The target is an SCP2 sterol-binding domain-containing protein from the Asgard group.

Target sequence: MGTKEQVISALQKWAKKIEDPEVSDRFEDWSKTVQFTMKDLTAHFKFIIENQKARIEEGLDEAPSMSVITTSDIIIGITEGAIDPMEAFMNGDLEAKGNLPDLTKLEVLMDVDDED

Starting nanobody, numbered sequentially along its chain: EVQLQASGGGLVQAGGSLRLSCAASGRTDNILLMAWFRQAPGKEREFVTAIRLERGKTSYTDSVKGRFTISRDNAKNTVYLEMNSLKPEDTAVYYCATLLLPSGGDYYLLFNYFYWGQGTQVTVSS

All structures and outcomes here are computed predictions, and none has been tested by experiment.

The first trial gives the binder leucine in place of Arg52, arginine in place of Lys57 and lysine in place of Leu110. In CDR2, Arg52 packs on the target's Met86 and Glu107 and forms salt bridges with Glu107 and Asp111, while Lys57 pairs with Asp111 and Asp113. Leu110, in CDR3, grazes the target's Ala96 and Lys97. This binder is a stronger predicted hit than the starting design and becomes the best design so far. The pose shifts: Leu52 keeps the packing, Arg57 pairs with the target's Asp84, Glu107 and Asp111, and Lys110 rests on Glu95. The binder's Tyr107 also gains a backbone hydrogen bond to the target's Gly98, which may help anchor CDR3.

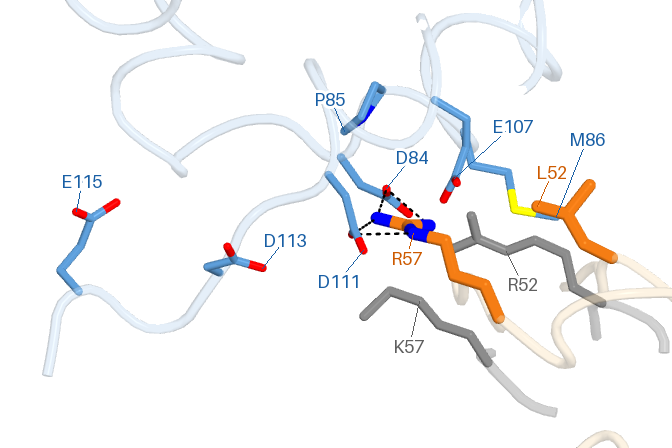
Arginine in place of Lys57 and leucine in place of Arg52 near the target's Asp84, Met86, Glu107 and Asp111, with old side chains gray, new ones orange and target residues blue. Only one of the repeated predictions is pictured each time, with dashes for its possible hydrogen bonds; the text follows the consensus of the predictions, so the two can differ.

The second trial puts leucine in place of Glu54, serine in place of Asp106 and phenylalanine in place of Tyr107. Glu54 has no steady contact, Asp106 skims the target's Lys97 to Asn99, and Tyr107 bonds to Gly98 and packs on Asn99 and Leu100. The variant behaves as an improved binder in the model, and its edits are kept. Phe107 retains the backbone bond and packs on the target's Met66, Ala96 through Leu100, Leu103 and Leu106, while the binder's Gly105 gains a backbone bond to Leu100. Leu54 and Ser106 touch little, so a plausible explanation is that the ring settles into this largely nonpolar site more easily without a hydroxyl.

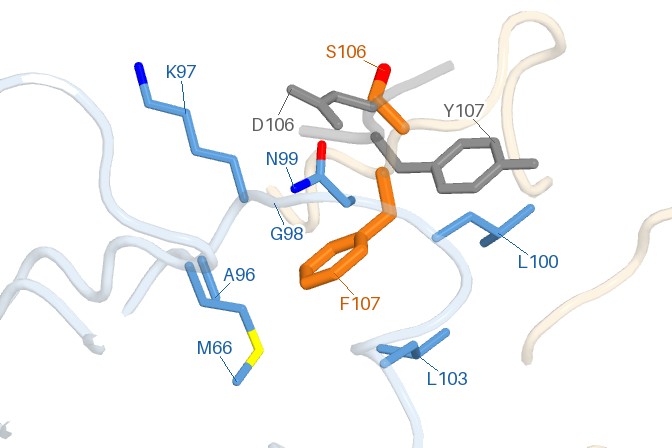
Phenylalanine in place of Tyr107 and serine in place of Asp106, beside the target's Met66, Ala96 to Leu100 and Leu103.

The third trial has lysine in place of Arg57, tyrosine in place of Phe107 and lysine in place of Phe111. Arg57 now pairs with the target's Asp84, Asp111 and Asp114, Phe107 fills the site just described, and Phe111 lies on Met90 and Gly92. Predicted binding trails far behind that of the best design so far, and the edits are dropped. No reliable pose emerges, so contacts cannot explain the loss.

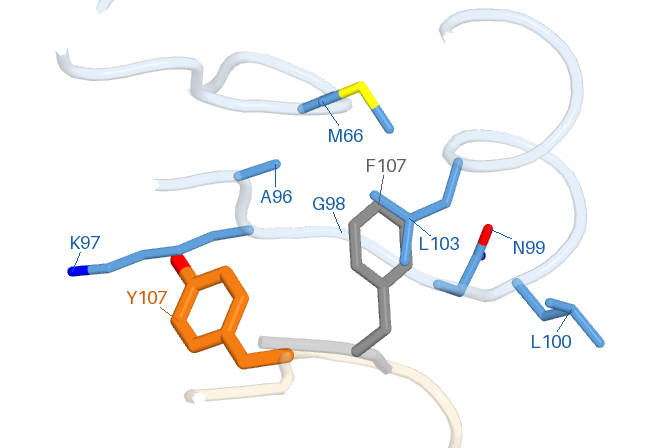
Tyrosine in place of Phe107, with the target's Met66, Ala96 to Leu100 and Leu103.

The fourth trial uses alanine in place of Leu33 and phenylalanine in place of both Leu101 and Leu109. These leucines touch the target's Met90, Leu100 and Phe89, respectively, and Leu109 also bonds to the Ala96 backbone. With these edits, predicted binding goes down sharply, and none is kept. Ala33 hardly reaches Met90. Both new rings find packing, but the binder's Gly105 and Phe107 lose hold of the target's Leu100, suggesting that added bulk displaces CDR3.

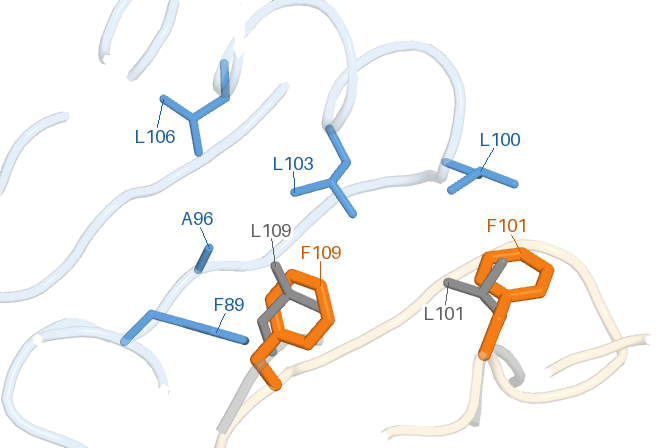
Phenylalanine in place of Leu109 and Leu101, near the target's Phe89, Ala96 and Leu100.

The fifth trial introduces tryptophan in place of Leu53, proline in place of Ser103, arginine in place of Phe111 and leucine in place of Phe114. The first two positions have no steady contact; Phe111 covers the target's Met90 and Gly92, and Phe114 its Phe89 and Met90. This binder is a stronger predicted hit than the best design so far and replaces it. Arg111 keeps the packing and adds a hydrogen bond to the Met90 backbone. Trp53 and Pro103 remain out of contact and Leu114 touches only lightly, but the binder's Leu33 gains the target's Met86 and Phe89, and its Ala35 gains Met90. Together the edits may seat this helix more snugly.

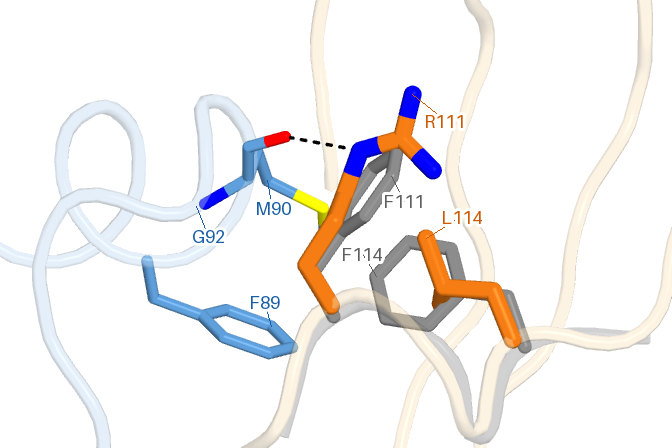
Arginine in place of Phe111 and leucine in place of Phe114, with the target's Phe89, Met90 and Gly92.

The sixth trial places isoleucine in place of both Ala50 and Leu54, and lysine in place of Leu109. Ala50 brushes the target's Met86 and Met90, Leu54 now packs on Leu100, and Leu109 holds Phe89 and Ala96. The variant behaves as a severely compromised binder in the model and is discarded. In a different pose, Ile50 just reaches Met90, Ile54 moves to the target's Leu103 and Glu107, and Lys109 has no steady contact. A charge is probably ill suited to the nonpolar spot that Leu109 occupied.

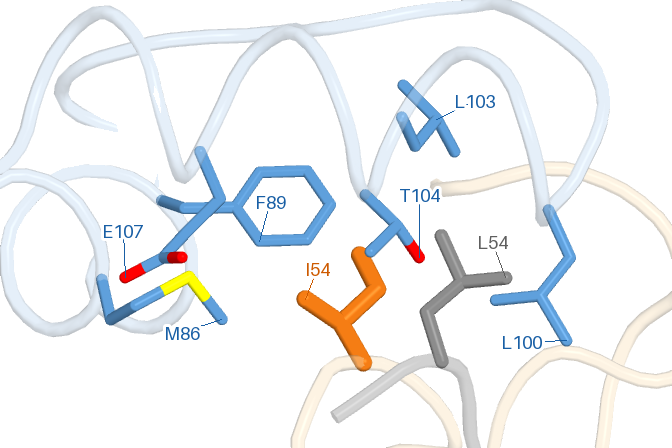
Isoleucine in place of Leu54 near the target's Leu100, Leu103 and Glu107, with the old binder laid onto the new pose.

The seventh trial takes tyrosine in place of Leu33, glutamine in place of Leu54 and leucine in place of Tyr108. Leu33 contacts the target's Met86, Phe89 and Met90, Leu54 its Leu100, and Tyr108 its Lys97. Computed binding falls well short of that of the best design so far, which stands. Tyr33 and Leu108 keep their partners, and Tyr33 adds a hydrogen bond to the target's Glu107, but Gln54 loses contact. The binder's Phe107 leaves Met66 and Ala96 and its Gly105 loses the backbone bond, so a loosened CDR3 may outweigh the new bond.

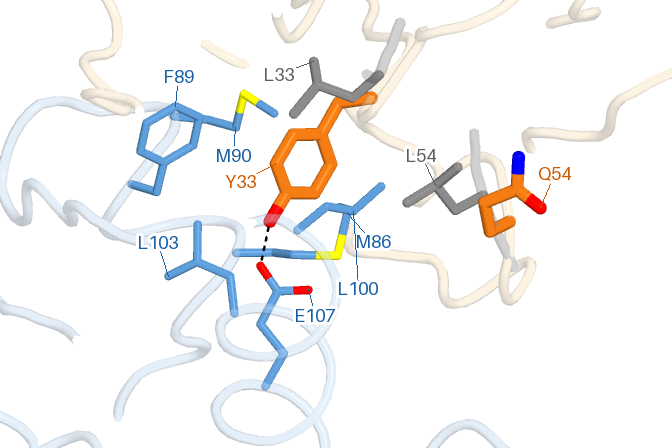
Tyrosine in place of Leu33 and glutamine in place of Leu54, near the target's Met86, Phe89, Met90, Leu100 and Glu107.

The eighth trial puts tyrosine in place of Leu33, Ala50 and Lys110, and tryptophan in place of Tyr108. The first two face the target's Met86 and Met90, while Lys110 and Tyr108 lie on its Glu95 and Lys97. Making these edits sends predicted binding steeply down, and they are set aside. The model finds no dependable pose; crowding by the larger rings is only a guess.

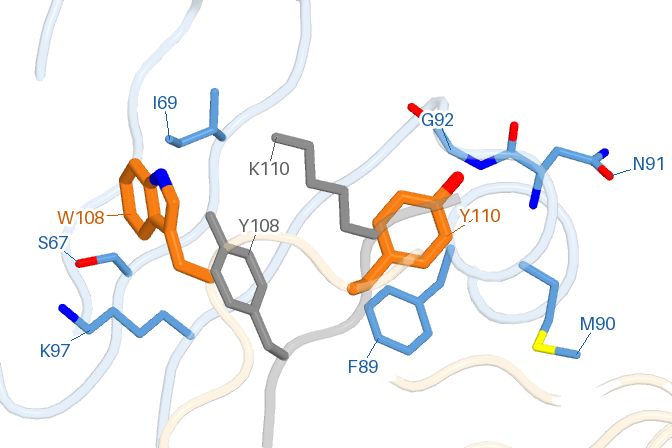
Tyrosine in place of Lys110 and tryptophan in place of Tyr108, with the target's Phe89 to Gly92 and Lys97.

The ninth trial has serine in place of Arg55, arginine in place of Leu101 and tryptophan in place of Phe107. Arg55 packs on the target's Thr104, near the like-charged Arg26, Leu101 touches Leu100, and Phe107 occupies its site around Gly98. This binder is a much weaker predicted hit than the best design so far and is not retained. Trp107 keeps the ring's contacts and adds hydrogen bonds to the target's backbone at Gly98 and Asn99, while Ser55 only grazes Glu107 and Arg101 only grazes Leu100. Lost packing may be responsible, though a cost from the larger ring cannot be excluded.

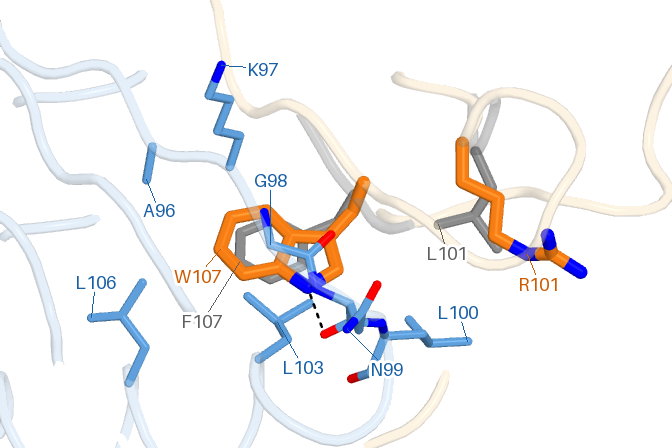
Tryptophan in place of Phe107 and arginine in place of Leu101, beside the target's Ala96 to Leu100, Leu103 and Leu106.

The tenth trial uses glutamate in place of Leu54, aspartate in place of Ser106 and tyrosine in place of Phe107, reversing the second trial. The outgoing residues all meet the target's Leu100, Ser106 only lightly. The variant behaves as a compromised binder in the model, and the edits are dropped. Asp106 packs on the target's Gly98, but Glu54 has no steady contact and Tyr107 loses Met66, Leu100 and Leu106. This supports the inference that the region prefers nonpolar side chains.

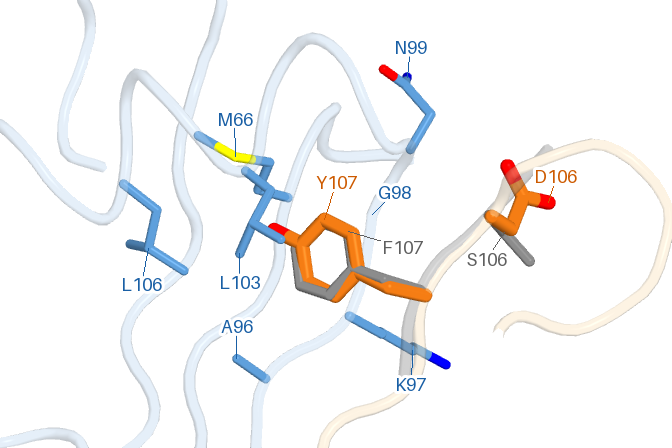
Tyrosine in place of Phe107 and aspartate in place of Ser106, with the target's Met66, Ala96 to Asn99, Leu103 and Leu106.

The eleventh trial introduces aspartate in place of both Gly104 and Ser106, and glutamine in place of Arg111. Gly104 has no steady contact, Ser106 skims the target's Gly98 to Leu100, and Arg111 grips Met90 and Gly92. Predicted binding lags far behind that of the best design so far, so nothing carries forward. The pose shifts, neither aspartate finds a firm partner and Gln111 loses contact. The binder's Leu33 and Ala35 give up their gains from the fifth trial, pointing to a poorer fit on the target's helix.

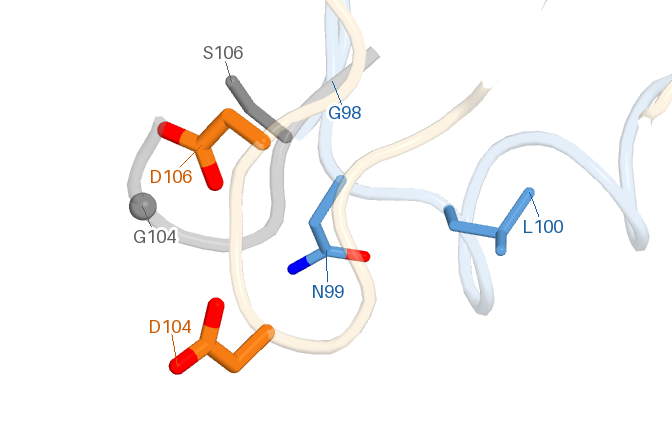
Aspartate in place of Ser106 and Gly104, near the target's Gly98, Asn99 and Leu100.

The twelfth trial takes phenylalanine in place of Leu33, serine in place of Arg55, glutamine in place of Leu99 and glycine in place of Pro102. Leu33 spans the target's Met86, Phe89 and Met90, Arg55 meets Thr104, Leu99 meets Phe89, and Pro102 has no steady partner. With these edits, expected binding drops sharply, and they are discarded. Phe33 keeps only Met90, and the other new residues make no steady contact. Uncovering the target's Phe89 is a likely cost, and glycine may also slacken the loop.

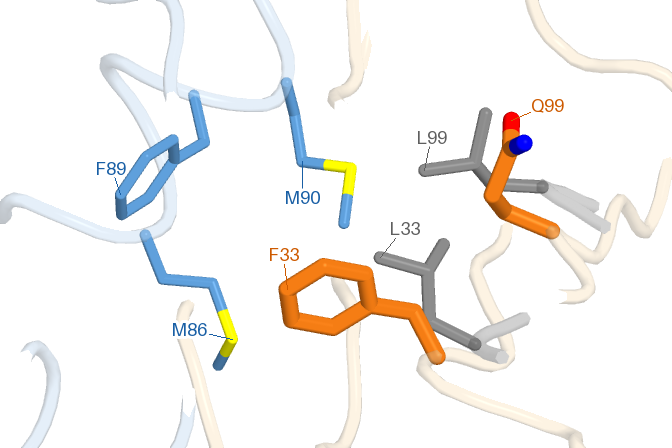
Phenylalanine in place of Leu33 and glutamine in place of Leu99, with the target's Met86, Phe89 and Met90.

The thirteenth trial puts serine in place of Ala50 and alanine in place of both Ser59 and Arg111. Ala50 brushes the target's Met86 and Met90, Ser59 packs on Met86 and hydrogen-bonds to Asp84, and Arg111 bonds to the Met90 backbone. This binder is a weaker predicted hit than the best design so far, which remains. Ser50 changes little, but neither alanine can form the old hydrogen bond, and Ala111 barely packs. A new salt bridge from the binder's Lys110 to the target's Glu95 apparently does not compensate.

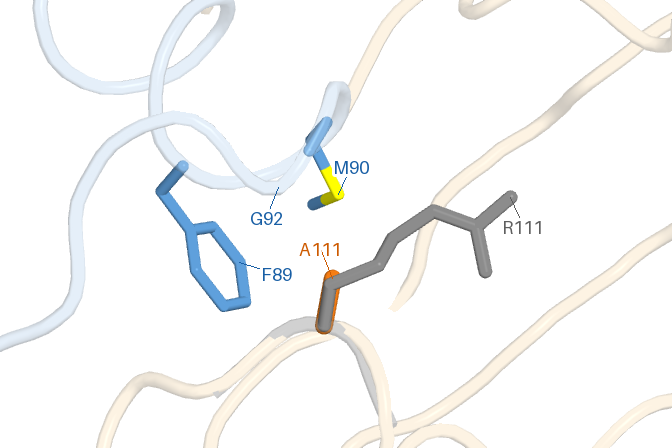
Alanine in place of Arg111, beside the target's Phe89, Met90 and Gly92.

The fourteenth trial has glutamine in place of Arg57, glycine in place of Leu99 and histidine in place of Tyr108. Arg57 by now only grazes the target's Glu107 and Asp111, while Leu99 packs on Phe89 and Tyr108 on Lys97. The variant is modelled as a badly compromised binder and is set aside. Without a trustworthy pose, the cause remains open.

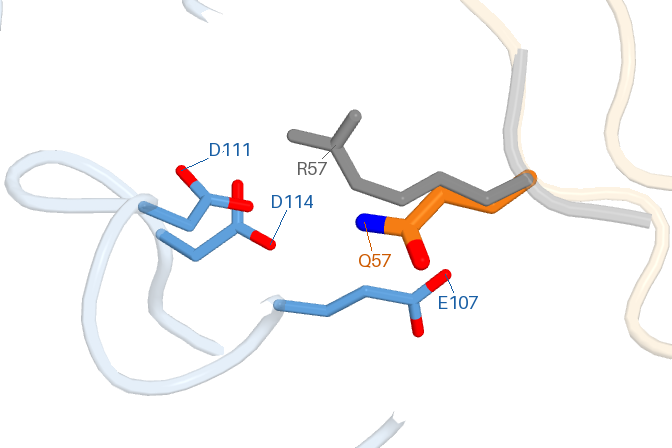
Glutamine in place of Arg57 near the target's Glu107, Asp111 and Asp114, with the variant laid onto the earlier design's pose.

The fifteenth trial uses proline in place of Arg55, methionine in place of both Ser106 and Leu109, and glutamate in place of Phe107. Arg55 touches the target's Thr104, and the others line its stretch from Ala96 to Leu100, with Leu109 also on Phe89. Computed binding trails that of the best design so far by a wide margin, and the edits are dropped. Both methionines pack, but Pro55 loses contact, and the binder's new Glu107 keeps only the target's Gly98 to Leu100. Exchanging a ring for a charge probably leaves the nonpolar site unfilled.

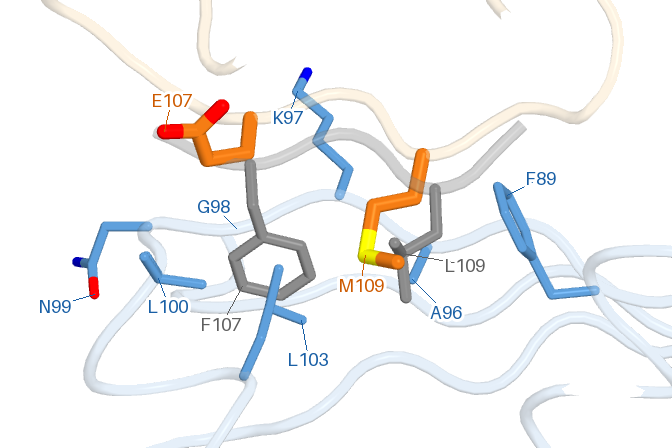
Glutamate in place of Phe107 and methionine in place of Leu109, with the target's Phe89, Ala96 to Leu100 and Leu103.

The sixteenth trial introduces aspartate in place of Ser59, threonine in place of Gly105 and phenylalanine in place of Leu109. The old residues hydrogen-bond to the target's Asp84, Leu100 and Ala96, respectively, the latter two through the backbone. These edits take predicted binding far down, and none is kept. Both backbone bonds survive, but Asp59 sits against the like-charged Asp84, a probable repulsion. Phe109 reaches the target's Leu103, while the binder's Leu33 loses Phe89.

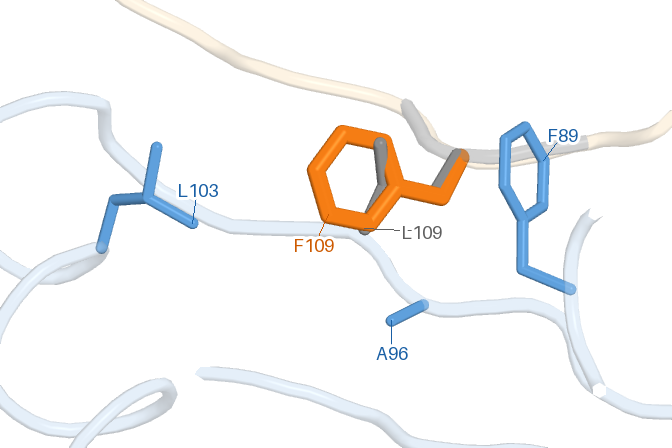
Phenylalanine in place of Leu109, near the target's Phe89, Ala96 and Leu103.

The seventeenth trial takes methionine in place of Leu54, threonine in place of Tyr108 and glycine in place of Leu109. The old side chains pack on the target's Leu100, on Lys97, and on Phe89 and Ala96, respectively. This binder is a far weaker predicted hit than the best design so far and is not adopted. Met54 and Thr108 touch only lightly, Gly109 keeps just its backbone bond, and the binder's Leu33 and Ala35 lose packing. Backbone pairing seems insufficient without side chains to support it.

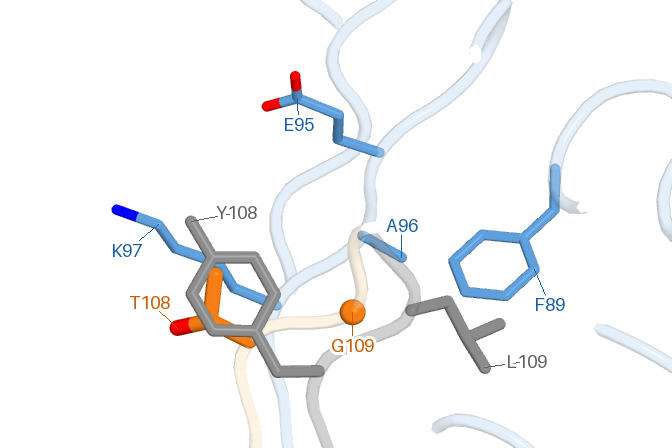
Glycine in place of Leu109 and threonine in place of Tyr108, with the target's Phe89 and Glu95 to Lys97.

The best design overall comes from the fifth trial and carries the edits of the first, second and fifth. It is predicted to bind far better than the start, with a confidently modelled interface.

Final sequence: EVQLQASGGGLVQAGGSLRLSCAASGRTDNILLMAWFRQAPGKEREFVTAILWLRGRTSYTDSVKGRFTISRDNAKNTVYLEMNSLKPEDTAVYYCATLLLPPGGSFYLKRNYLYWGQGTQVTVSS

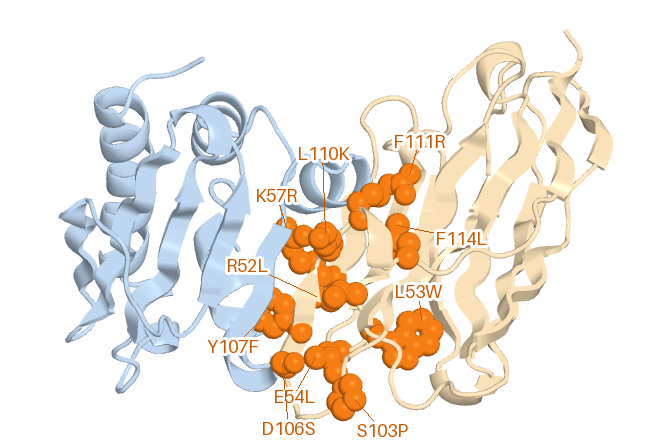
The whole final complex, with the target pale blue, the binder pale orange and side chains that differ from the start as orange spheres.

The predictions favor a binder that covers two largely nonpolar areas of this target, although the grouped edits leave each position's share uncertain. The target's Met86, Phe89 and Met90 are met by the binder's Leu33, Ala35, Phe37, Phe47, Leu99 and Leu109. The area around the target's Met66, Leu100, Leu103 and Leu106 takes the binder's Phe107, with leucines at 52, 54 and 101 alongside. Backbone hydrogen bonds from binder positions 105, 107 and 109 tie CDR3 to the target's Leu100, Gly98 and Ala96, flanked by the binder's Tyr108 and Lys110 on Lys97 and Glu95. At the edges, the favored binder residues are Ser59 and Thr61, bonding to the target's Asp84 and Glu87, and Arg111, reaching its Met90 backbone.

The predictions argue against charges in the nonpolar areas, an acid facing the target's Asp84, and either enlarging or trimming the binder's leucines at 33 and 109. At binder position 107 they favor phenylalanine over tyrosine, tryptophan or glutamate. Extra salt bridges and hydrogen bonds are not expected to make up for disturbed packing.